Client: What is the target, and where does the binder sit?

Consultant: It is an HPr domain-containing protein from bacteria. A nanobody sits on a site made of neighboring strands, loops and a helical patch.

Client: Here is the target: MAEKRITIKNKSGLHARPAAIFVQVANKYDSEIIVKKGKLEINGKSIMGILMLAAGKGSQVTLKVDGEDAEKAMAELEQVLAGELEEK

And the starting nanobody: QVQLQESGGGLVQAGDSLRLSCTTSGSISDFYAVGWFRQAPGEEREFGASIRFNGRTNYADSVKGRFTISRDNAKNTVYLQMNSLKAEDTAVYYCAARLASGSDTAEDVDYWGQGTQVTVSS

Structure prediction before any mutation:
Amino acid sequence: MAEKRITIKNKSGLHARPAAIFVQVANKYDSEIIVKKGKLEINGKSIMGILMLAAGKGSQVTLKVDGEDAEKAMAELEQVLAGELEEK
Amino acid sequence: QVQLQESGGGLVQAGDSLRLSCTTSGSISDFYAVGWFRQAPGEEREFGASIRFNGRTNYADSVKGRFTISRDNAKNTVYLQMNSLKAEDTAVYYCAARLASGSDTAEDVDYWGQGTQVTVSS
Repeated sequence: MAEKRITIKNKSGLHARPAAIFVQVANKYDSEIIVKKGKLEINGKSIMGILMLAAGKGSQVTLKVDGEDAEKAMAELEQVLAGELEEK
Repeated sequence: QVQLQESGGGLVQAGDSLRLSCTTSGSISDFYAVGWFRQAPGEEREFGASIRFNGRTNYADSVKGRFTISRDNAKNTVYLQMNSLKAEDTAVYYCAARLASGSDTAEDVDYWGQGTQVTVSS
């Protein structure tokens, strides 16, 4: 299992289009993906879960990824969050 | 909008079995957990059983060993198999879903079904 804490720095956060991209990427992998903000954990493959999380600018989220492809999944999900934060 | 539809309730005798179904309008895997609460006359809704998106289950002590929760993701349906039913199992059974972690309490439920009556006579 891989686990990383990521701070969201763009003003859009993990909403609307960035959320859709994250979920789309997450669904490419077989690993279980949990996104945690504070005490709340949600299924990273669920658009409804991601949107409920409401992770805005400055939020720290933790990615927990477990499975055979966990390292590849973690790397790409980090890049999505970093790319969305930088571009926005 | 999310909709949960229960079915399978009815009148049975003590010792009988009954299977409840809960069908969701979207994908079951969209929820962190889906499960069942029940409410007997004059009482608050109490937790019965839940199944998380990763397949893990939880049961109230009062139903452990008699009730089994399961799911069929292709049919977007969660089942509650209720065996060895007792009169004290008489209640309205509600399908319940939550989007996030938390507890198996009514306060953490995001969506409720309309309920299905289960009556167990002696």

Consultant: Numbering runs sequentially along each chain, with no antibody scheme. All structures and binding outcomes here are computed, not measured. Each trial is compared with the template, the best design so far.

Client: What does L99A in the nanobody's CDR3 do?

Consultant: It ranks lower. Alanine still touches target M48 and M52, but binder V2 and D30 lose M48 and A100 loses M52, while F31 gains M48. The methyl group may be too small to support this hydrophobic patch.

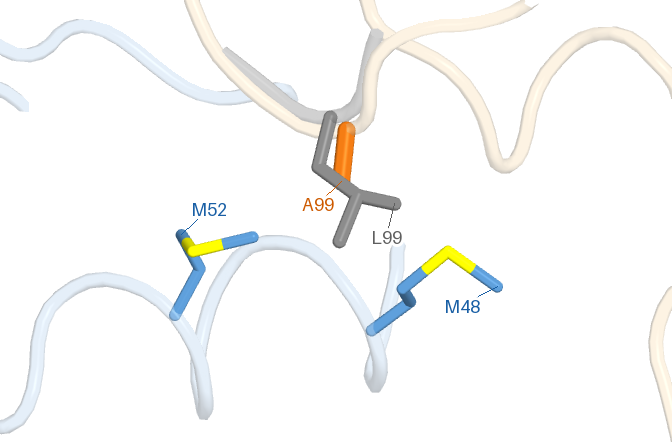
L99A beside target M48 and M52, with the old side chain gray, the new one orange and target residues blue. Only one of the repeated predictions is pictured each time, with dashes for its possible hydrogen bonds; the text follows the consensus of the predictions, so the two can differ.

Client: And D30Y+A100I?

Consultant: A large predicted loss, with no reliable pose. In the template, CDR1's D30 makes a backbone hydrogen bond to target S46 and touches M48, while A100 touches M52. Either bulkier replacement could be responsible.

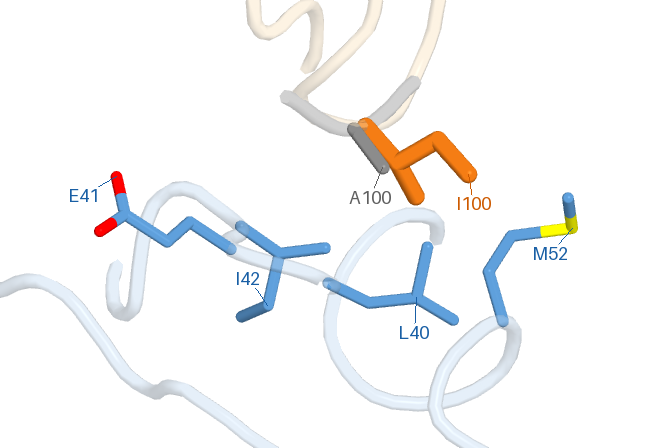
A100I near target L40, E41, I42 and M52.

Client: What about Y32A+S101F?

Consultant: It ranks far worse, and its placement is uncertain. Binder Y32 in CDR1 and S101 in CDR3 both hydrogen-bond to target E41, so removing both hydroxyls plausibly undoes that anchor.

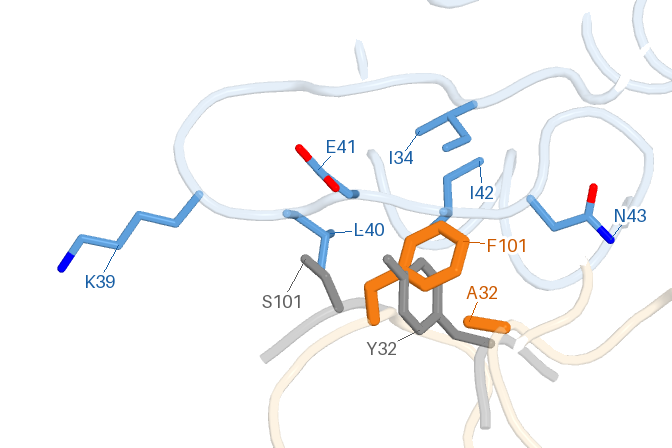
Y32A+S101F near target K39, E41 and I42.

Client: How does S29L+A100L fare?

Consultant: It is computed to be strongly unfavorable, with no trustworthy pose. Binder S29 in CDR1 had a backbone hydrogen bond to target N43. Enlarging A100 might crowd the interface, but the two effects cannot be separated.

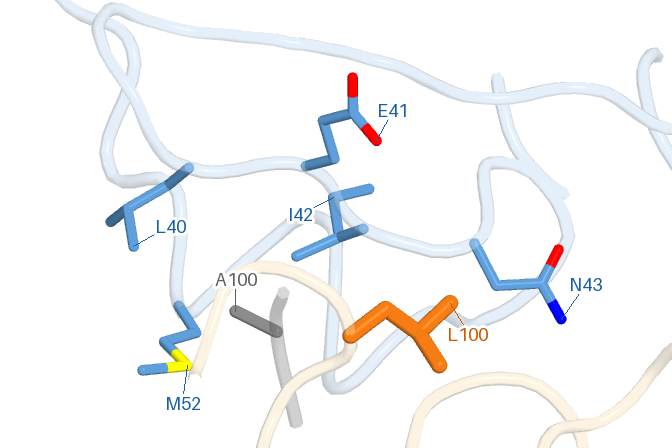
A100L laid onto the earlier design's pose, near target L40, E41 and M52.

Client: And S29H+N54Y?

Consultant: This ranks higher and becomes the template. H29 keeps the backbone bond to target N43. In CDR2, N54 only grazed target E32, whereas Y54 lies against I34, and binder F53 gains target I33. Aromatic cover for the hydrophobic strand surface may help, though neither substitution is isolated.

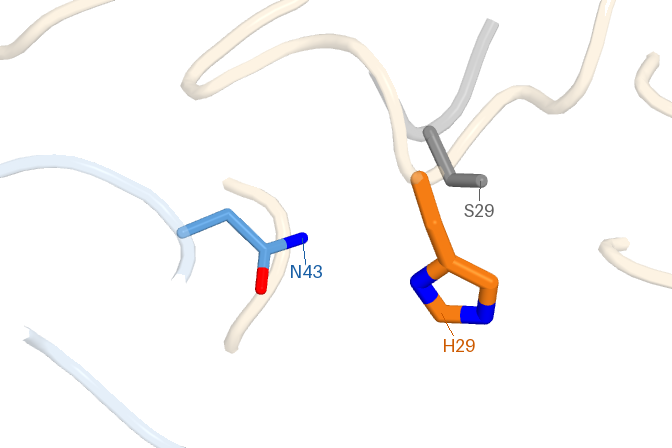
S29H beside target N43.

Client: What does Y32A do alone?

Consultant: It ranks far lower. Tyrosine hydrogen-bonded to target E41 and rested on E41 and I42; alanine hardly reaches them. Binder S101 also loses its hydrogen bonds to the K39 and E41 backbone, although Y54 gains one to E41. The ring seems to support its neighbors' contacts too.

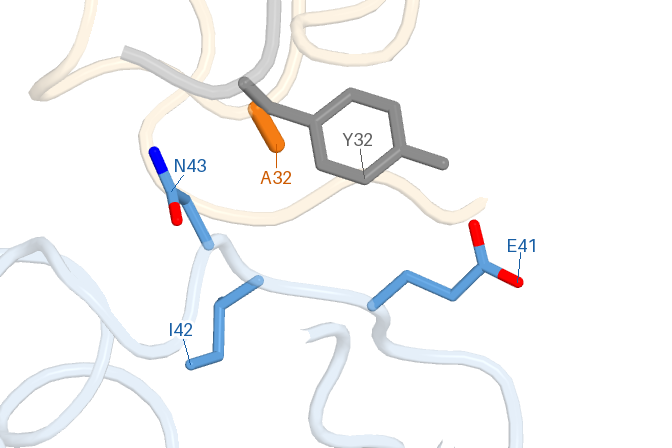
Y32A beside target E41, I42 and N43.

Client: What about D30E+S101N?

Consultant: A predicted gain, and both are carried forward. E30 keeps the backbone bond to target S46 and adds another hydrogen bond there. N101 preserves serine's bonds to K39 and E41, while binder A100 loses contact with target L40. Glutamate's longer reach is a plausible, unproven cause.

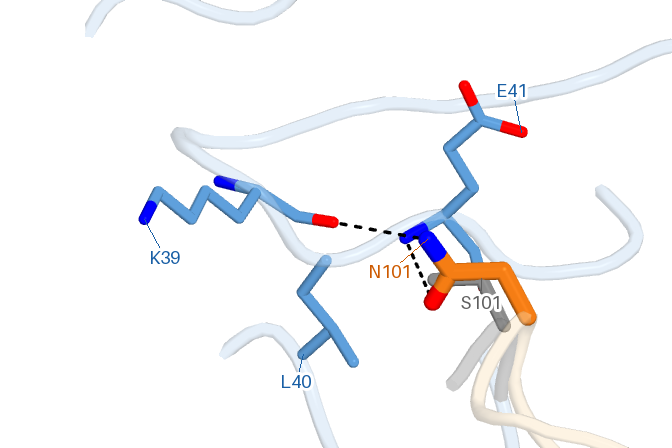
S101N beside target K39, L40 and E41.

Client: And L99V?

Consultant: It ranks better, so V99 joins the template. Valine still contacts target M48 and M52, and binder E30 gains a hydrogen bond to the M48 backbone. A compact branched group may cover the methionines while letting E30 settle.

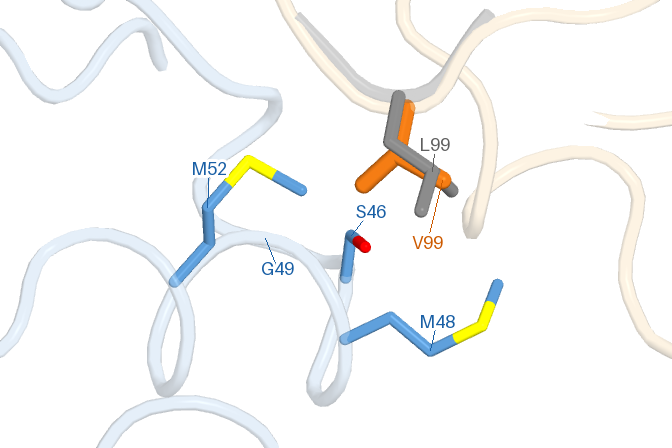
L99V near target S46, M48 and M52.

Client: How about F53L in CDR2?

Consultant: That is computed to be unfavorable. Phenylalanine spans target I33, I34, I42 and N43; leucine keeps only I34 and N43. Binder F31, Y32 and Y54 gain contacts, apparently too little to replace the broad ring.

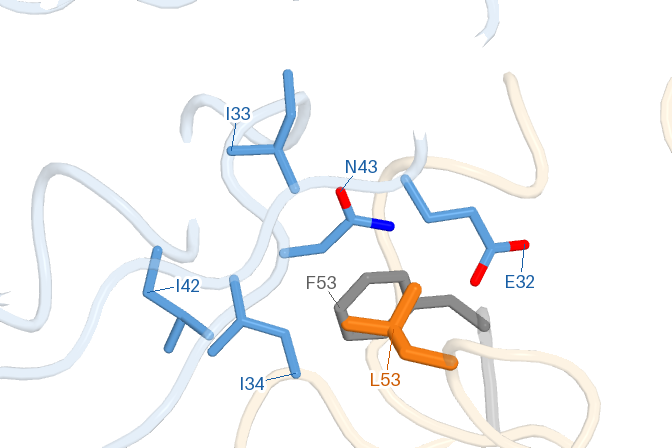
F53L near target I33, I34, I42 and N43.

Client: And H29W?

Consultant: It ranks lower. The backbone bond to target N43 persists, and the contacts do not explain the difference.

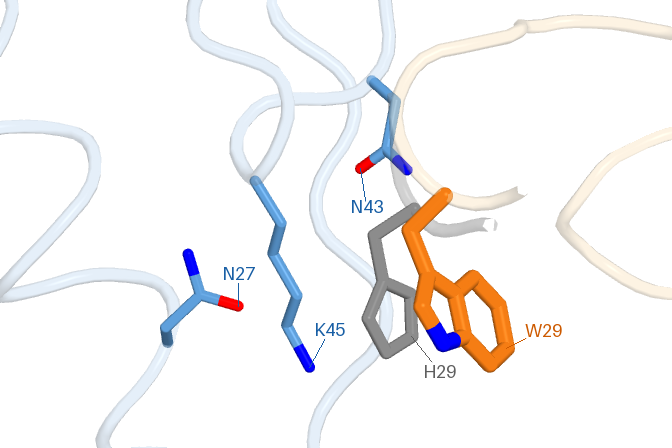
H29W near target N27, N43 and K45.

Client: What happens with Y54W+V99L?

Consultant: The pair ranks worse. W54 keeps target I34 but loses E32, which binder F53 picks up. L99 still touches both methionines, yet binder E30 loses its hydrogen bonds to the target's I47 and M48 backbone. That fits the earlier preference for valine.

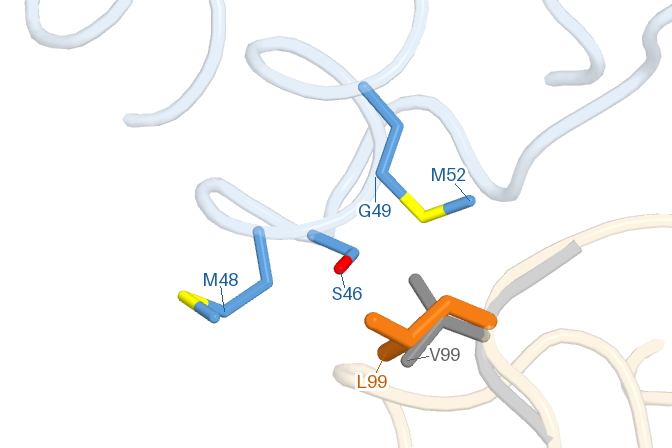
V99L near target S46, M48 and M52.

Client: And V99Y+N101K?

Consultant: The result is a predicted loss. Y99 retains the methionines and K101 forms a salt bridge with target E41, but asparagine's hydrogen bonds to the K39 and E41 backbone go. Binder E30 also loses bonds to S46, I47 and M48. The charge pair seemingly cannot compensate.

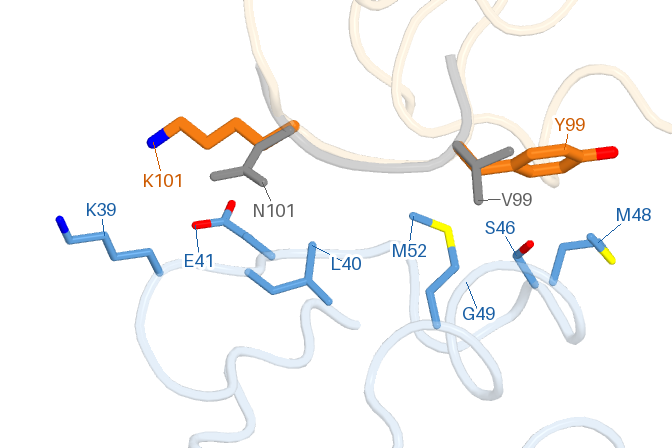
V99Y+N101K near target K39, E41, M48 and M52.

Client: What about Y32T+V99I?

Consultant: It ranks much worse. T32 touches target I42 and N43 but gives up E41. I99 keeps the methionines, while binder E30 loses its bonds to the I47 and M48 backbone. Either loss may outweigh a new salt bridge from binder R71 to target E32.

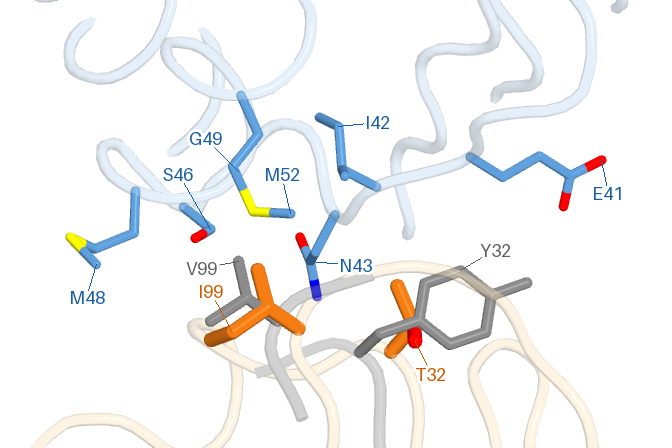
Y32T+V99I near target E41, I42, M48 and M52.

Client: And Y32V+N101A?

Consultant: This is computed to be highly unfavorable, and no dependable pose emerges. Neither new side chain can hydrogen-bond, which probably weakens the hold on target K39 and E41.

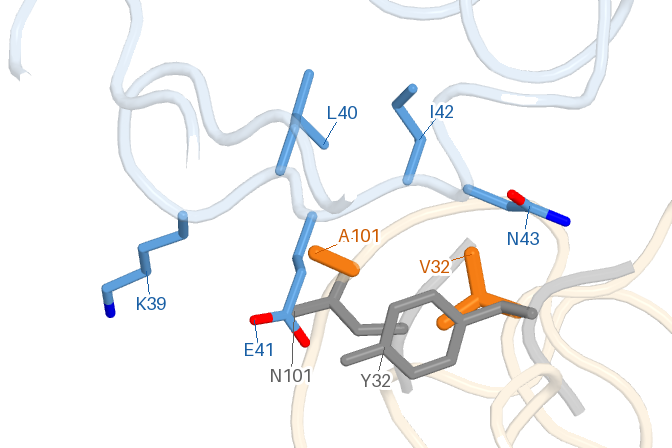
Y32V+N101A near target K39, E41 and I42.

Client: What does Y54W do alone?

Consultant: It ranks about the same, so Y54 stays. Either ring rests on target E32 and I34. This suggests V99L drove the loss when the two were paired.

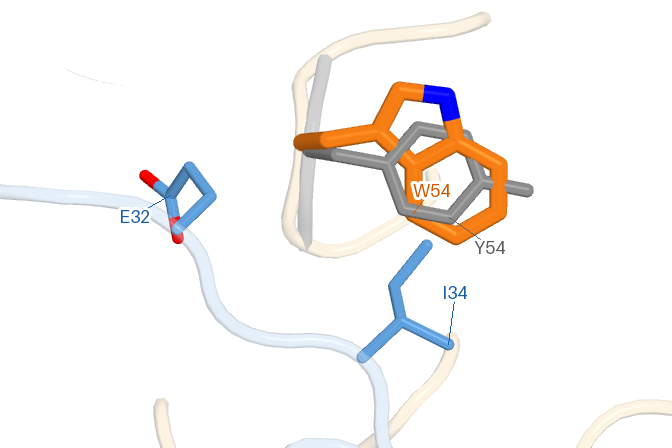
Y54W beside target E32 and I34.

Client: How does F53Y+V99I fare?

Consultant: It ranks far lower. Y53 hydrogen-bonds to the target's I33 backbone but no longer packs against I33 or I42, while I99 keeps M48 and M52. A hydroxyl may suit this nonpolar spot poorly, but isoleucine could also be responsible.

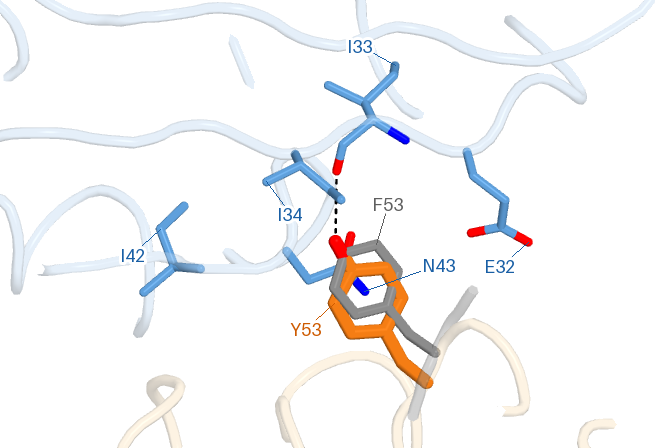
F53Y near target I33, I34, I42 and N43.

Client: And Y32S+N101L?

Consultant: A predicted loss. S32 trades target E41 and I42 for a hydrogen bond to the N43 backbone. L101 touches I34 and E41 and keeps the backbone-to-backbone bond with E41, but cannot make asparagine's side-chain bonds. The thinner polar network probably matters.

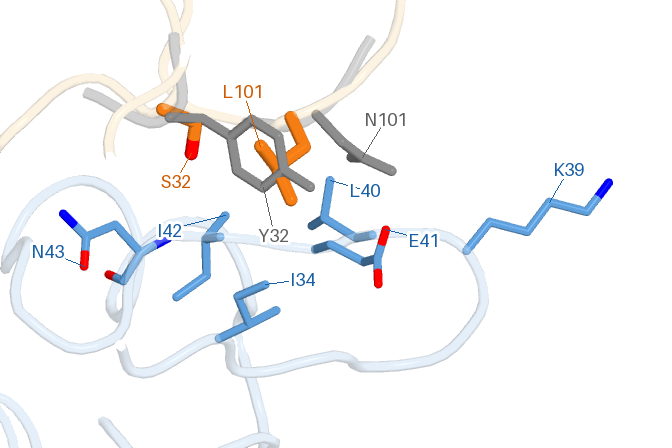
Y32S+N101L near target I34, K39, E41 and N43.

Client: What about F31I+Y32W?

Consultant: It ranks far worse, with the pose unresolved. Binder F31 only brushed target N43 and M48, so suspicion falls on replacing tyrosine's hydroxyl with a larger ring, though F31 could shape the loop.

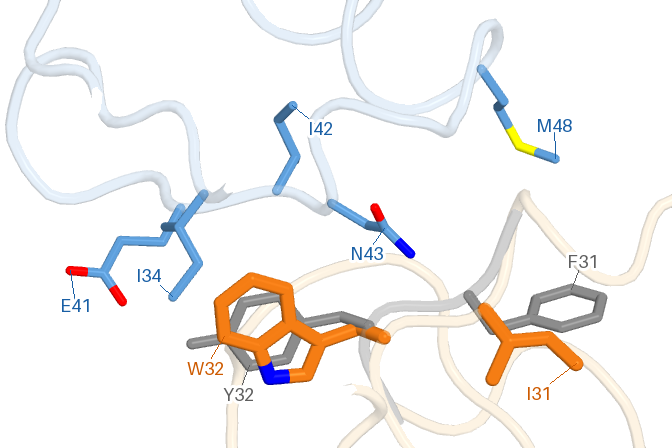
F31I+Y32W near target E41, I42, N43 and M48.

Client: Which design ranks best overall?

Consultant: The one carrying S29H+D30E+N54Y+L99V+S101N. It ranks far above the start, with a confidently predicted interface: QVQLQESGGGLVQAGDSLRLSCTTSGSIHEFYAVGWFRQAPGEEREFGASIRFYGRTNYADSVKGRFTISRDNAKNTVYLQMNSLKAEDTAVYYCAARVANGSDTAEDVDYWGQGTQVTVSS

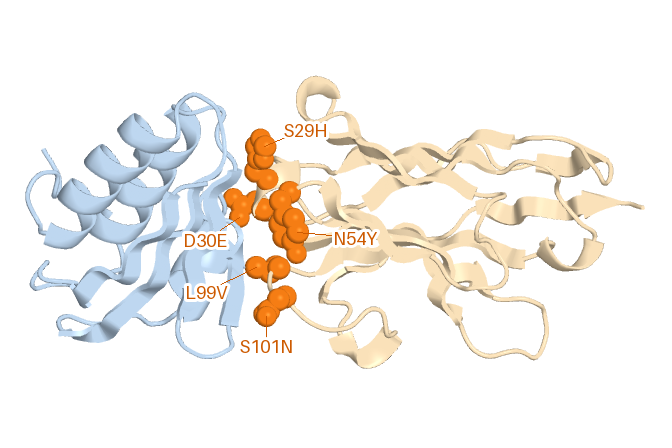
The whole final complex, target pale blue and binder pale orange, with side chains that differ from the start as orange spheres.

Client: So what does this target want from a binder?

Consultant: The predictions favor tyrosine at binder position 32 and a small polar residue at 101, such as asparagine, together holding the target's K39 to I42 stretch. They favor phenylalanine at 53 and tyrosine or tryptophan at 54 over the strand surface around I34. Valine at 99 suits target M48 and M52, with glutamate at 30 bonding to S46 through M48. Histidine at 29 meets N43 through its backbone and ranks above tryptophan.

They argue against replacing Y32, shrinking F53 to leucine, or putting alanine or leucine at 99. Bulk at 100, isoleucine or tyrosine at 99, and nonpolar residues at 101 also fare poorly, though these appear only in paired substitutions.